# Mutations in a minibinder against a DUF2493 domain-containing protein

Target, a DUF2493 domain-containing protein: MTDNVHTGASTVERLAGRDLNQDGKVINLVICGDSRFYNYEWIEEQLEQWIDHNDYPDLVIVGGASGVDYLAERWADNQAIPIAIFTEAWNEPRKGLEDSGRPEAPTTLGDKLLDKATHFVAFPGPKSKWTKIMIERARAMGIPAIEIPIPEY

Starting minibinder: RKRRNRKLTPEEALAALREAEAKGLIEILSADEETARIRFEGAIFLVDLGHVSPLGGGFIQLRAYEDGRKRYLPIDLTEVR

In silico complex, binder last:
């Protein structure tokens, strides 16, 4: 985090907690999901329905993985919603697990994504172990979390 | 329902960057009709002028590239340096 001023953490530091939409609410939305799902139109439909129930986000926070993370980034960019992307944490050791040479996101990424989150939406697939752990973590922190499993393609 | 933000036109985006420069927040190194090369907080970025978003609270967000790596840069236009 401290090694790069223009990271996900620096964006959260600057924008989280701000009522950027000037409507008396602060919505910092974390989006996670299956890393191999690429149906943008379906994701867009789900997020529009989410907005109908929860209001327009002030900030979208994503982990920078493929699949849902990429679609959510693309969606937020298309909507001109500010984006924080957390890719720098994947070189950090996993909490409670000690090993070497891992390319997958470390457990500390989940903590960084949720640190200033007000809401959480997850799009897990059948093999989305980490995404389901994130749902449980968000709920344990008192963050409203909605799970929307991806459809079969 | 909250008002949806919109992306600025490239002309509007360049004007916002010039405002940021006048306030000492960035330095514009070069620009054409599609991109601007800027210095911001000690680093050089290539800004895509088609992807600059006005935010509430006086912020803009730039989609930019640092050594080919995509960055989303928030700039507080109410700030002066």

Every structure and effect reported here was predicted by computer rather than measured.

## R4E, L55Y and Y72R

The mutant carrying R4E, L55Y and Y72R came out far behind the starting design in the prediction. Originally, binder Arg4 had hydrogen-bonded to target Gln79, and binder Leu55 had rested on target Pro82. Binder Tyr72 had lain against target Ile83 and Ile85 while hydrogen-bonding to Glu73, a mixed surface suited to a ring with a hydroxyl. The mutant could not be placed reliably, and no single mutation could be blamed.

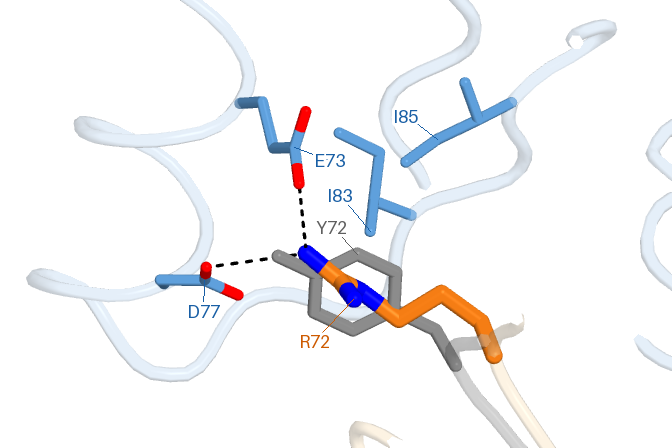
Y72R near target Glu73, Asp77, Ile83 and Ile85, with the old side chain gray, the new one orange and target residues blue. Here and below, any dashes link polar atoms that lie close in one sampled model; the discussion ignores those that don't recur across predictions.

## K7F and E41K

K7F with E41K finished about level with the starting design. Binder Lys7 had held target Asp77 through a salt bridge and a hydrogen bond, whereas Phe7 leaned on target Ala80. Binder Glu41 had bonded to target His6 and Arg14; Lys41 touched target Val5 and brought a like charge near Arg14. New packing may have offset the lost polar contacts. Neither mutation was kept.

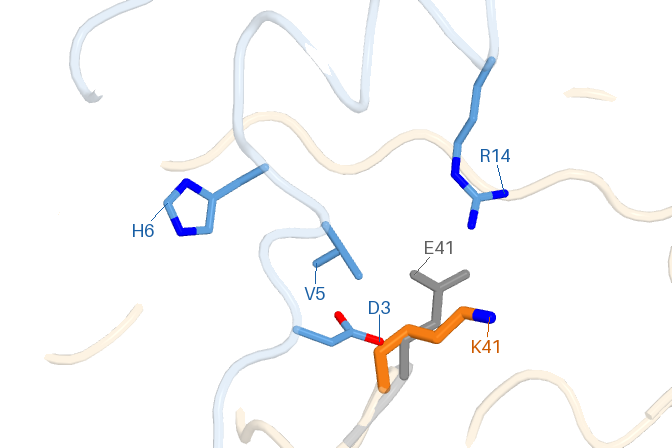
E41K with target Asp3, Val5, His6 and Arg14.

## F45Y, G56P and Q61D

Combining F45Y, G56P and Q61D put the design far behind, with no dependable model of the complex. Binder Phe45 had touched target His6, while binder Gly56 and Gln61 had hydrogen-bonded to the target backbone at Leu20 and Ile83, respectively. Proline restricts the backbone and lacks an amide hydrogen, and aspartate is shorter than glutamine, so either could have broken a bond.

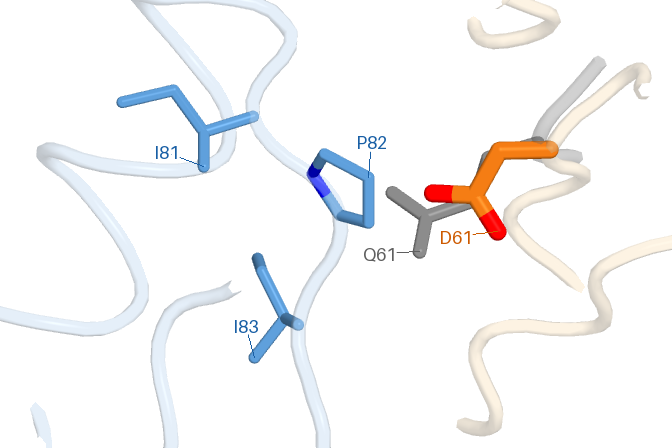
Q61D beside target Ile81, Pro82 and Ile83.

## K2P, R4Y and R71E

With K2P, R4Y and R71E, the mutant came out far ahead and became the running best. Binder Pro2 gave up the lysine's contacts, including a salt bridge to target Asp23. Binder Tyr4 lay against target Asn21 and Gln22 instead of Gln79, and binder Glu71 only grazed target His6, where arginine had packed. Binder Leu55 also gained target Leu15 and Leu20. This added hydrophobic contact may have helped, but the three mutations could not be credited separately.

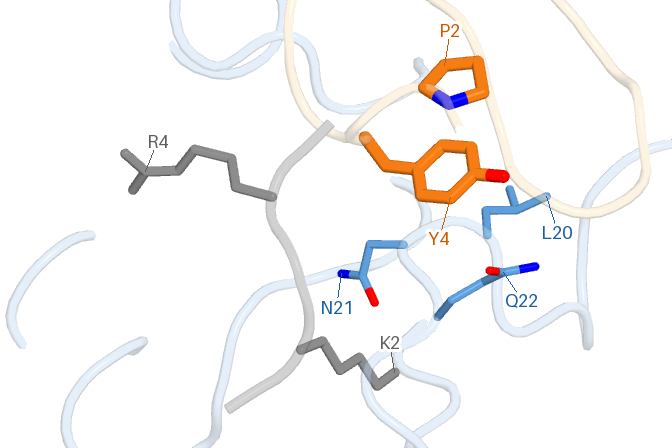
K2P and R4Y near target Leu20, Asn21 and Gln22, with the old binder overlaid on the new pose.

## Y4L and L73M

The pair Y4L and L73M fell far behind the running best. Binder Leu4 scarcely reached target Asn21 and Gln22, and binder Leu55 lost target Leu20. Binder Met73 still lay against target His6, as leucine had. Either looser loop packing or methionine's greater flexibility might have been responsible.

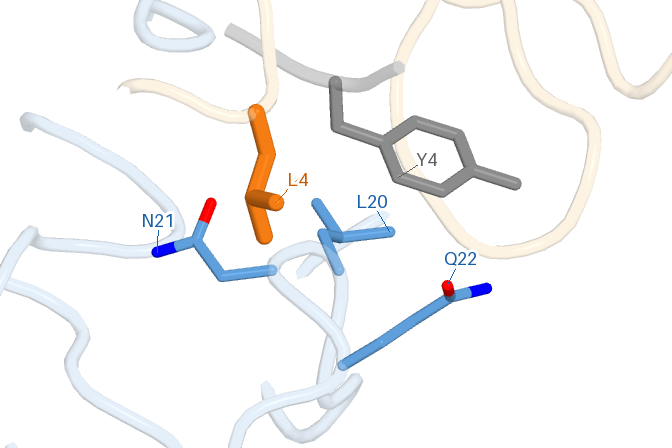
Y4L with target Leu20, Asn21 and Gln22.

## N5W, L55M and Y72S

N5W, L55M and Y72S together came out far behind, and the binder's placement was uncertain. Binder Asn5 had hydrogen-bonded to the backbone of target Ala80, and binder Leu55 had touched target Leu15, Leu20 and Pro82. Serine was probably too small to cover target Glu73, Ile83 and Ile85 as binder Tyr72 had, although its effect was not isolated.

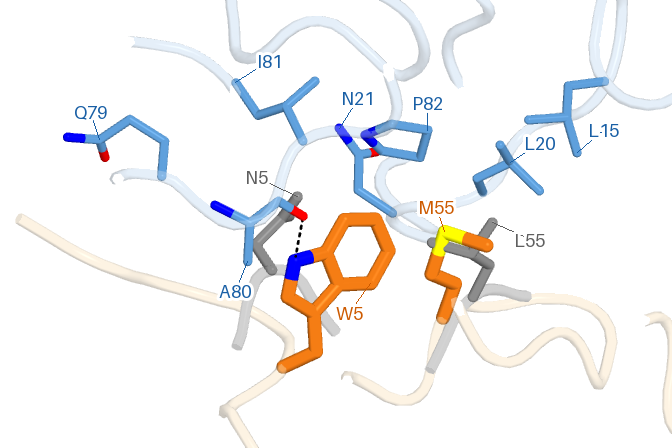
N5W and L55M among target Leu15, Leu20, Ala80 and Pro82.

## G57L

On its own, G57L left the design behind the running best. Binder Gly57 had brushed target Gln22, and leucine added only glancing contacts with target Arg18, Asp19 and Leu20. Meanwhile, binder Tyr4 lost its packing on target Asn21 and Gln22, and binder Glu41 its hydrogen bond to target His6. The bulk apparently disturbed existing contacts without supplying a firm one.

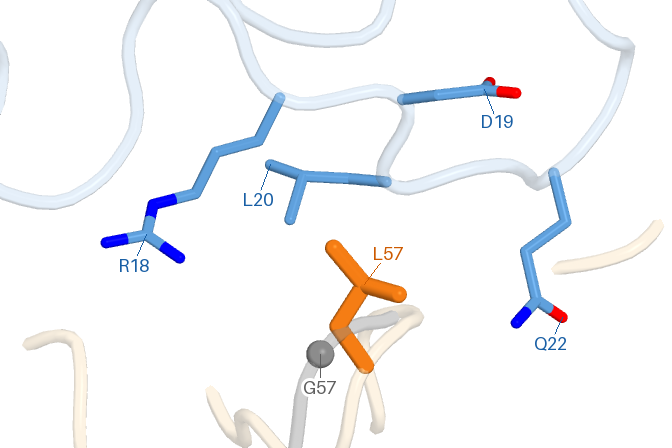
G57L near target Arg18, Asp19, Leu20 and Gln22.

## E41W, Q61Y and K70E

The prediction placed E41W, Q61Y and K70E far behind. Binder Trp41 traded the salt bridge to target Arg14 for packing on Val5 and Arg14, while binder Tyr61 preserved glutamine's contacts. Binder Lys70 had paired with target Glu73, but Glu70 turned to target Arg74. Binder Tyr72 also left Glu73, suggesting that the charge reversal had reorganized this polar patch.

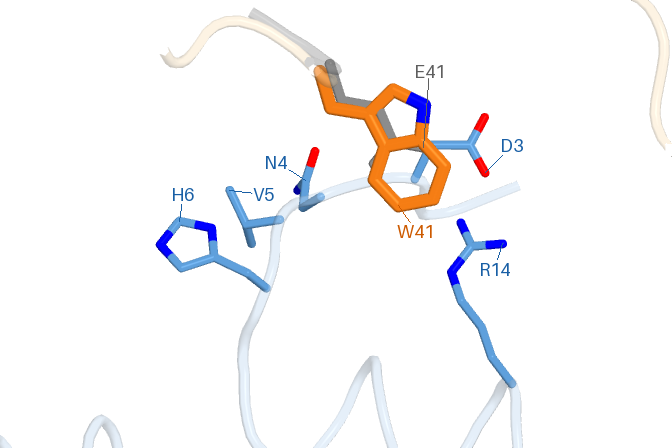
E41W with target Val5, His6 and Arg14.

## R6Q, F59Y and K70E

A mutant bearing R6Q, F59Y and K70E also came out far behind. Binder Arg6 had had little contact to lose, and binder Tyr59 added target Arg14 to the phenylalanine's partners, Leu15 and Arg18. Binder Glu70 again paired with target Arg74, this time close to the like-charged Glu73. In both K70E mutants, binder Arg63 approached target Arg74, making repulsion a plausible shared cost.

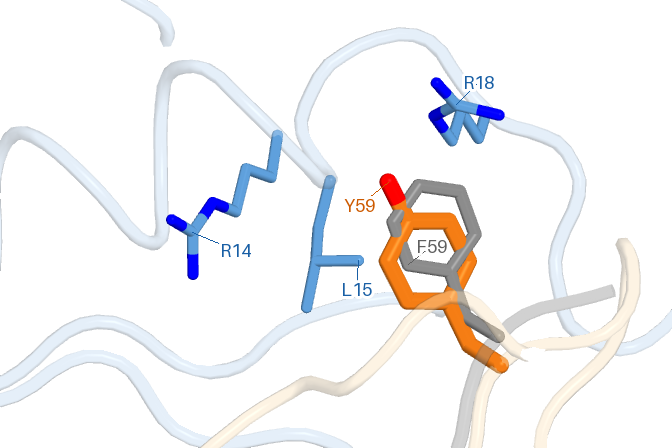
F59Y against target Arg14, Leu15 and Arg18.

## Y4R, F40Y and R69E

Y4R, F40Y and R69E set the design far back. Binder Arg4 left target Asn21 and Gln22 for Tyr56 and Gln79. Binder Tyr40 hydrogen-bonded to target Arg14 instead of packing on His6, and binder Glu69 lost the arginine's faint contacts. Target His6 also lost its bond to binder Glu41, so the damage may have been spread over several sites.

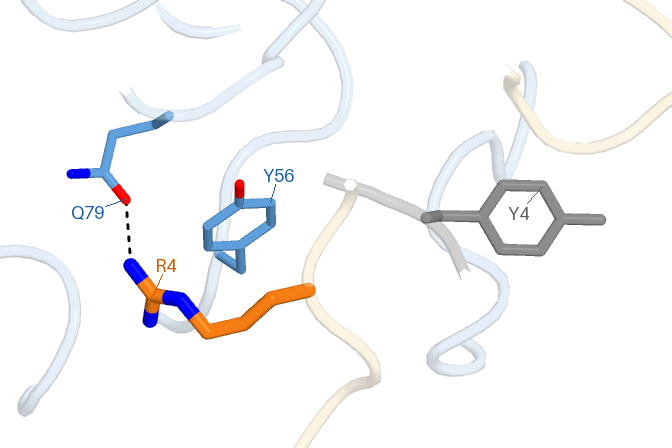
Y4R near target Tyr56 and Gln79, with the old binder superposed on the new pose.

## Y4E and G56A

Together, Y4E and G56A came out far behind. Binder Glu4 found no lasting partner in place of target Asn21 and Gln22. Binder Ala56 touched target Leu20 but lacked glycine's backbone hydrogen bond to it. Glycine can adopt backbone angles that other residues resist, so even a methyl group may have been unwelcome.

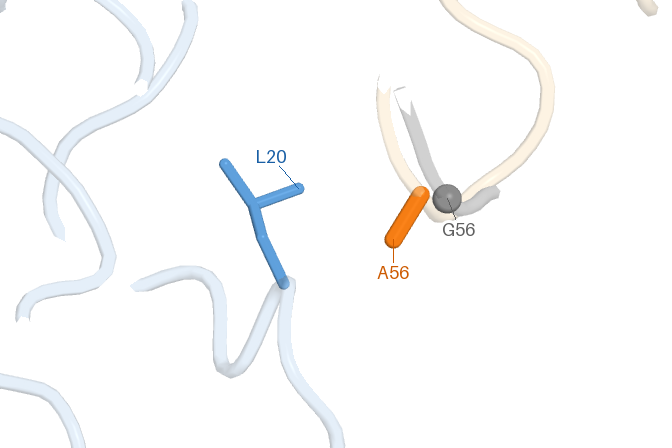
G56A beside target Leu20, with the old binder laid onto the new pose.

## P54K

The single mutation P54K came out ahead and was carried forward. Neither proline nor lysine contacted the target consistently. Elsewhere, binder Arg3, Lys7 and Ser53 gained packing on target Tyr56, Asp77 and Ala80, respectively, while binder Leu55 lost target Leu15 and Leu20. Removing proline from a strand may have relaxed the backbone, but no direct contact explained the gain.

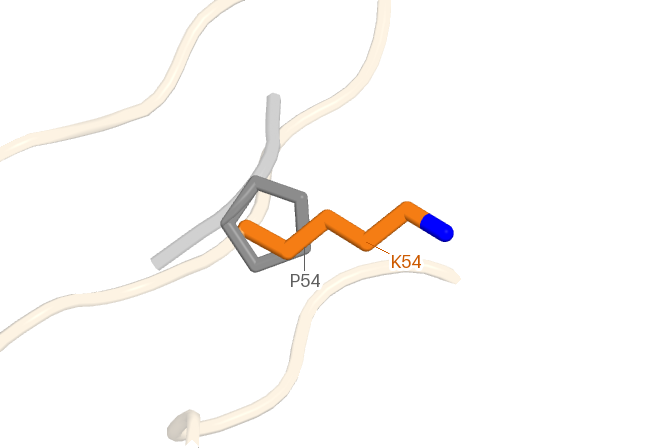
P54K, with no target residue close enough to be drawn.

## G56D and Q61H

Against the new running best, G56D with Q61H fell far behind. Binder Asp56 touched target Leu20 and hydrogen-bonded to Gln22, but lost the backbone bond to Leu20. Binder His61 retained glutamine's contacts and added packing on target Ile83. Binder Lys7, however, let go of target Asp77 entirely, suggesting that the local gains came with a shift elsewhere.

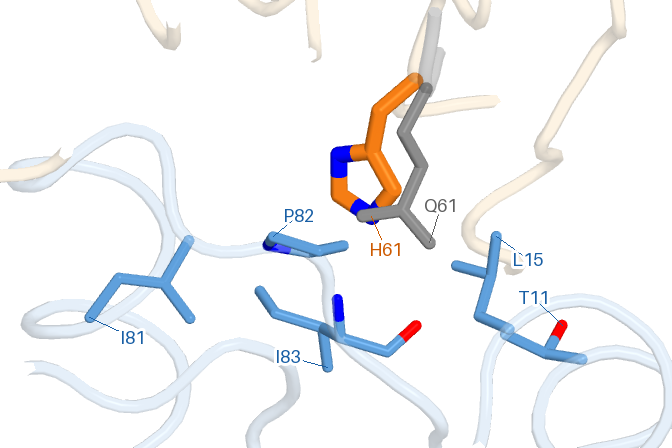
Q61H among target Thr11, Leu15, Pro82 and Ile83.

## R69E

R69E alone came out behind. In the running best, binder Arg69 had rested on target Asn4 and hydrogen-bonded to it, whereas glutamate merely skimmed target Thr87 and Asn91. The shorter, acidic side chain probably could not replace arginine's reach and hydrogen-bond donors.

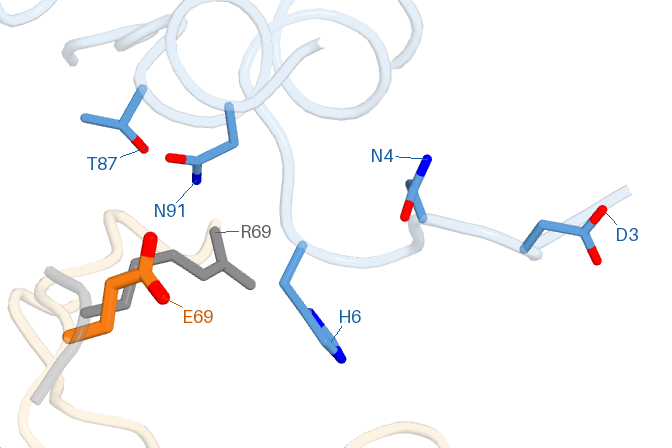
R69E with target Asn4, Thr87 and Asn91.

## F45Y and F59W

F45Y and F59W moved the design ahead in the prediction, and both joined the running best. Where binder Phe45 had packed on target His6, Tyr45 hydrogen-bonded to its backbone. Binder Trp59 kept target Leu15 and Arg18 and extended to Arg14 and Leu20; a broad indole ring suits such a surface of leucines and arginines. Binder Arg1 and Pro2 also engaged target Tyr56. Either mutation could have produced the gain.

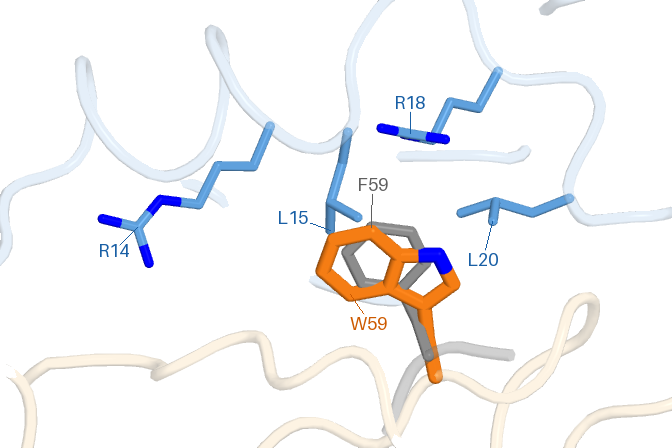
F59W with target Arg14, Leu15, Arg18 and Leu20.

## Y4L

Made by itself, Y4L came out about even and was not retained. Binder Leu4 lacked the hydrogen bond that tyrosine had by now formed to target Gln22, but still packed on Asn21 and Gln22. The ring thus seemed dispensable here. This cast suspicion on L73M in the earlier pair, although the surrounding design had since changed.

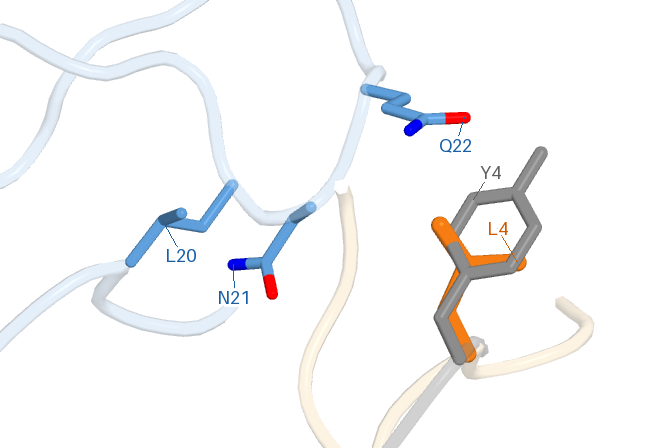
Y4L beside target Leu20, Asn21 and Gln22.

## Q61F

The Q61F mutant finished behind the running best. Binder Phe61 lay against target Leu15, Pro82 and Ile83, but could not reproduce glutamine's hydrogen bond to the Ile83 backbone. Hydrogen bonds from binder Arg1, Tyr4 and Tyr45 also disappeared, although binder Gly56 regained one to target Leu20. Extra hydrophobic contact apparently did not repay the polar losses.

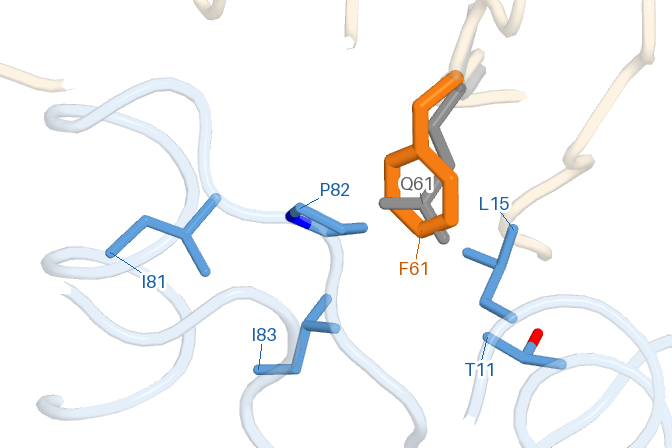
Q61F among target Thr11, Leu15, Pro82 and Ile83.

## L55W

With L55W, the design came out behind. Binder Trp55 reached target Leu15 and Leu20 as well as leucine's partner, Pro82. However, binder Trp59 lost target Leu20, and binder Tyr4 and Pro74 lost target Asn21 and Arg14, respectively. The two tryptophans may have competed for one hydrophobic patch.

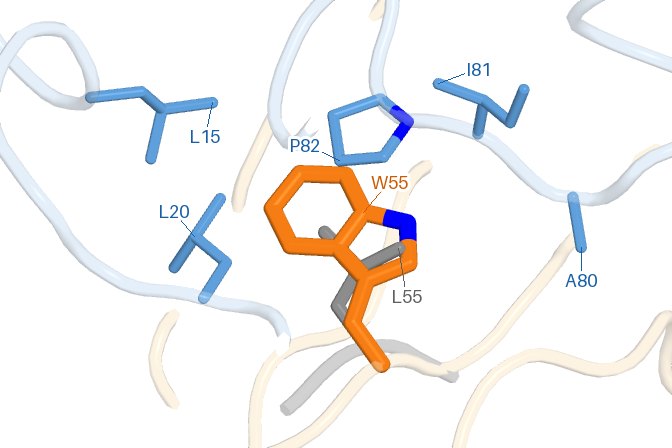
L55W near target Leu15, Leu20 and Pro82.

## P2S

P2S put the mutant far behind. Binder Pro2, which had lacked a stable partner when introduced, had come to rest on target Tyr56 and Ile81. Serine held neither, and the neighbouring binder Arg1 lost its backbone hydrogen bond to target Tyr56. Proline's rigid, nonpolar ring probably both supplied packing and steadied the terminus.

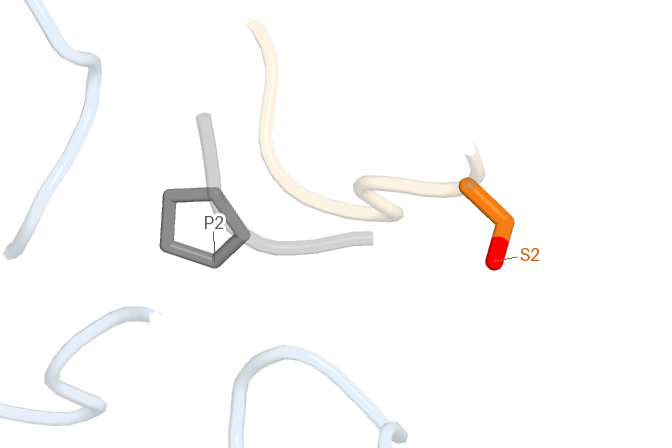
P2S, with the old binder overlaid on the new pose and no target residue near enough to draw.

## The final design and what the target favored

The overall best design carried K2P, R4Y, F45Y, P54K, F59W and R71E. It came out far ahead of the start, with a confidently predicted interface.

Final minibinder: RPRYNRKLTPEEALAALREAEAKGLIEILSADEETARIRFEGAIYLVDLGHVSKLGGGWIQLRAYEDGRKEYLPIDLTEVR

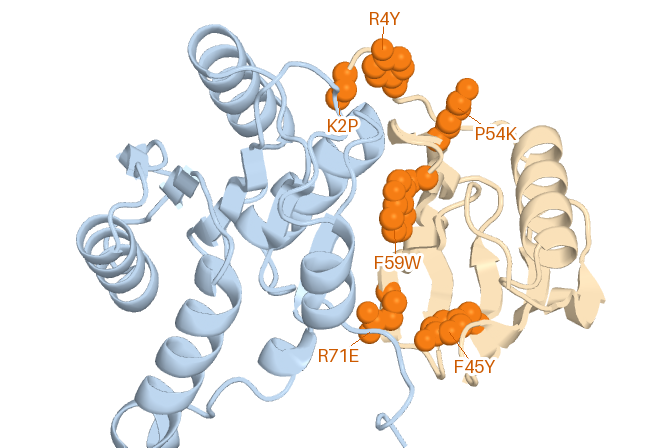
The final complex, with the target pale blue, the binder pale orange and side chains that differ from the start as orange spheres.

The predictions favored binder strands that combined hydrophobic cover with specific hydrogen bonds. A large aromatic at binder position 59 covered target Arg14, Leu15, Arg18 and Leu20, while a moderately sized leucine at binder position 55 met target Pro82. Binder Tyr72 spanned target Glu73, Ile83 and Ile85, and binder Leu73 and Pro74 lay against target His6. Binder Tyr45 and Gln61 offered polar groups to the target backbone at His6 and Ile83.

Around this center, the favored design matched charges: binder Lys7 and Arg63 with target Asp77, binder Lys70 with target Glu73, and binder Glu41 with target Arg14, although the bridges from positions 7 and 41 were jointly replaceable. On the binder, the predictions also preferred proline at position 2, tyrosine or leucine at 4, lysine over proline at 54, and arginine over glutamate at 69.

Single mutations argued against extra bulk at binder positions 55 and 57, phenylalanine at 61 and serine at 2. Replacing binder Gly56 or Tyr72, or placing an acid at 4 or 70, always accompanied large predicted losses, though only in combination with other mutations. Added packing was generally not favored when it displaced contacts already in place.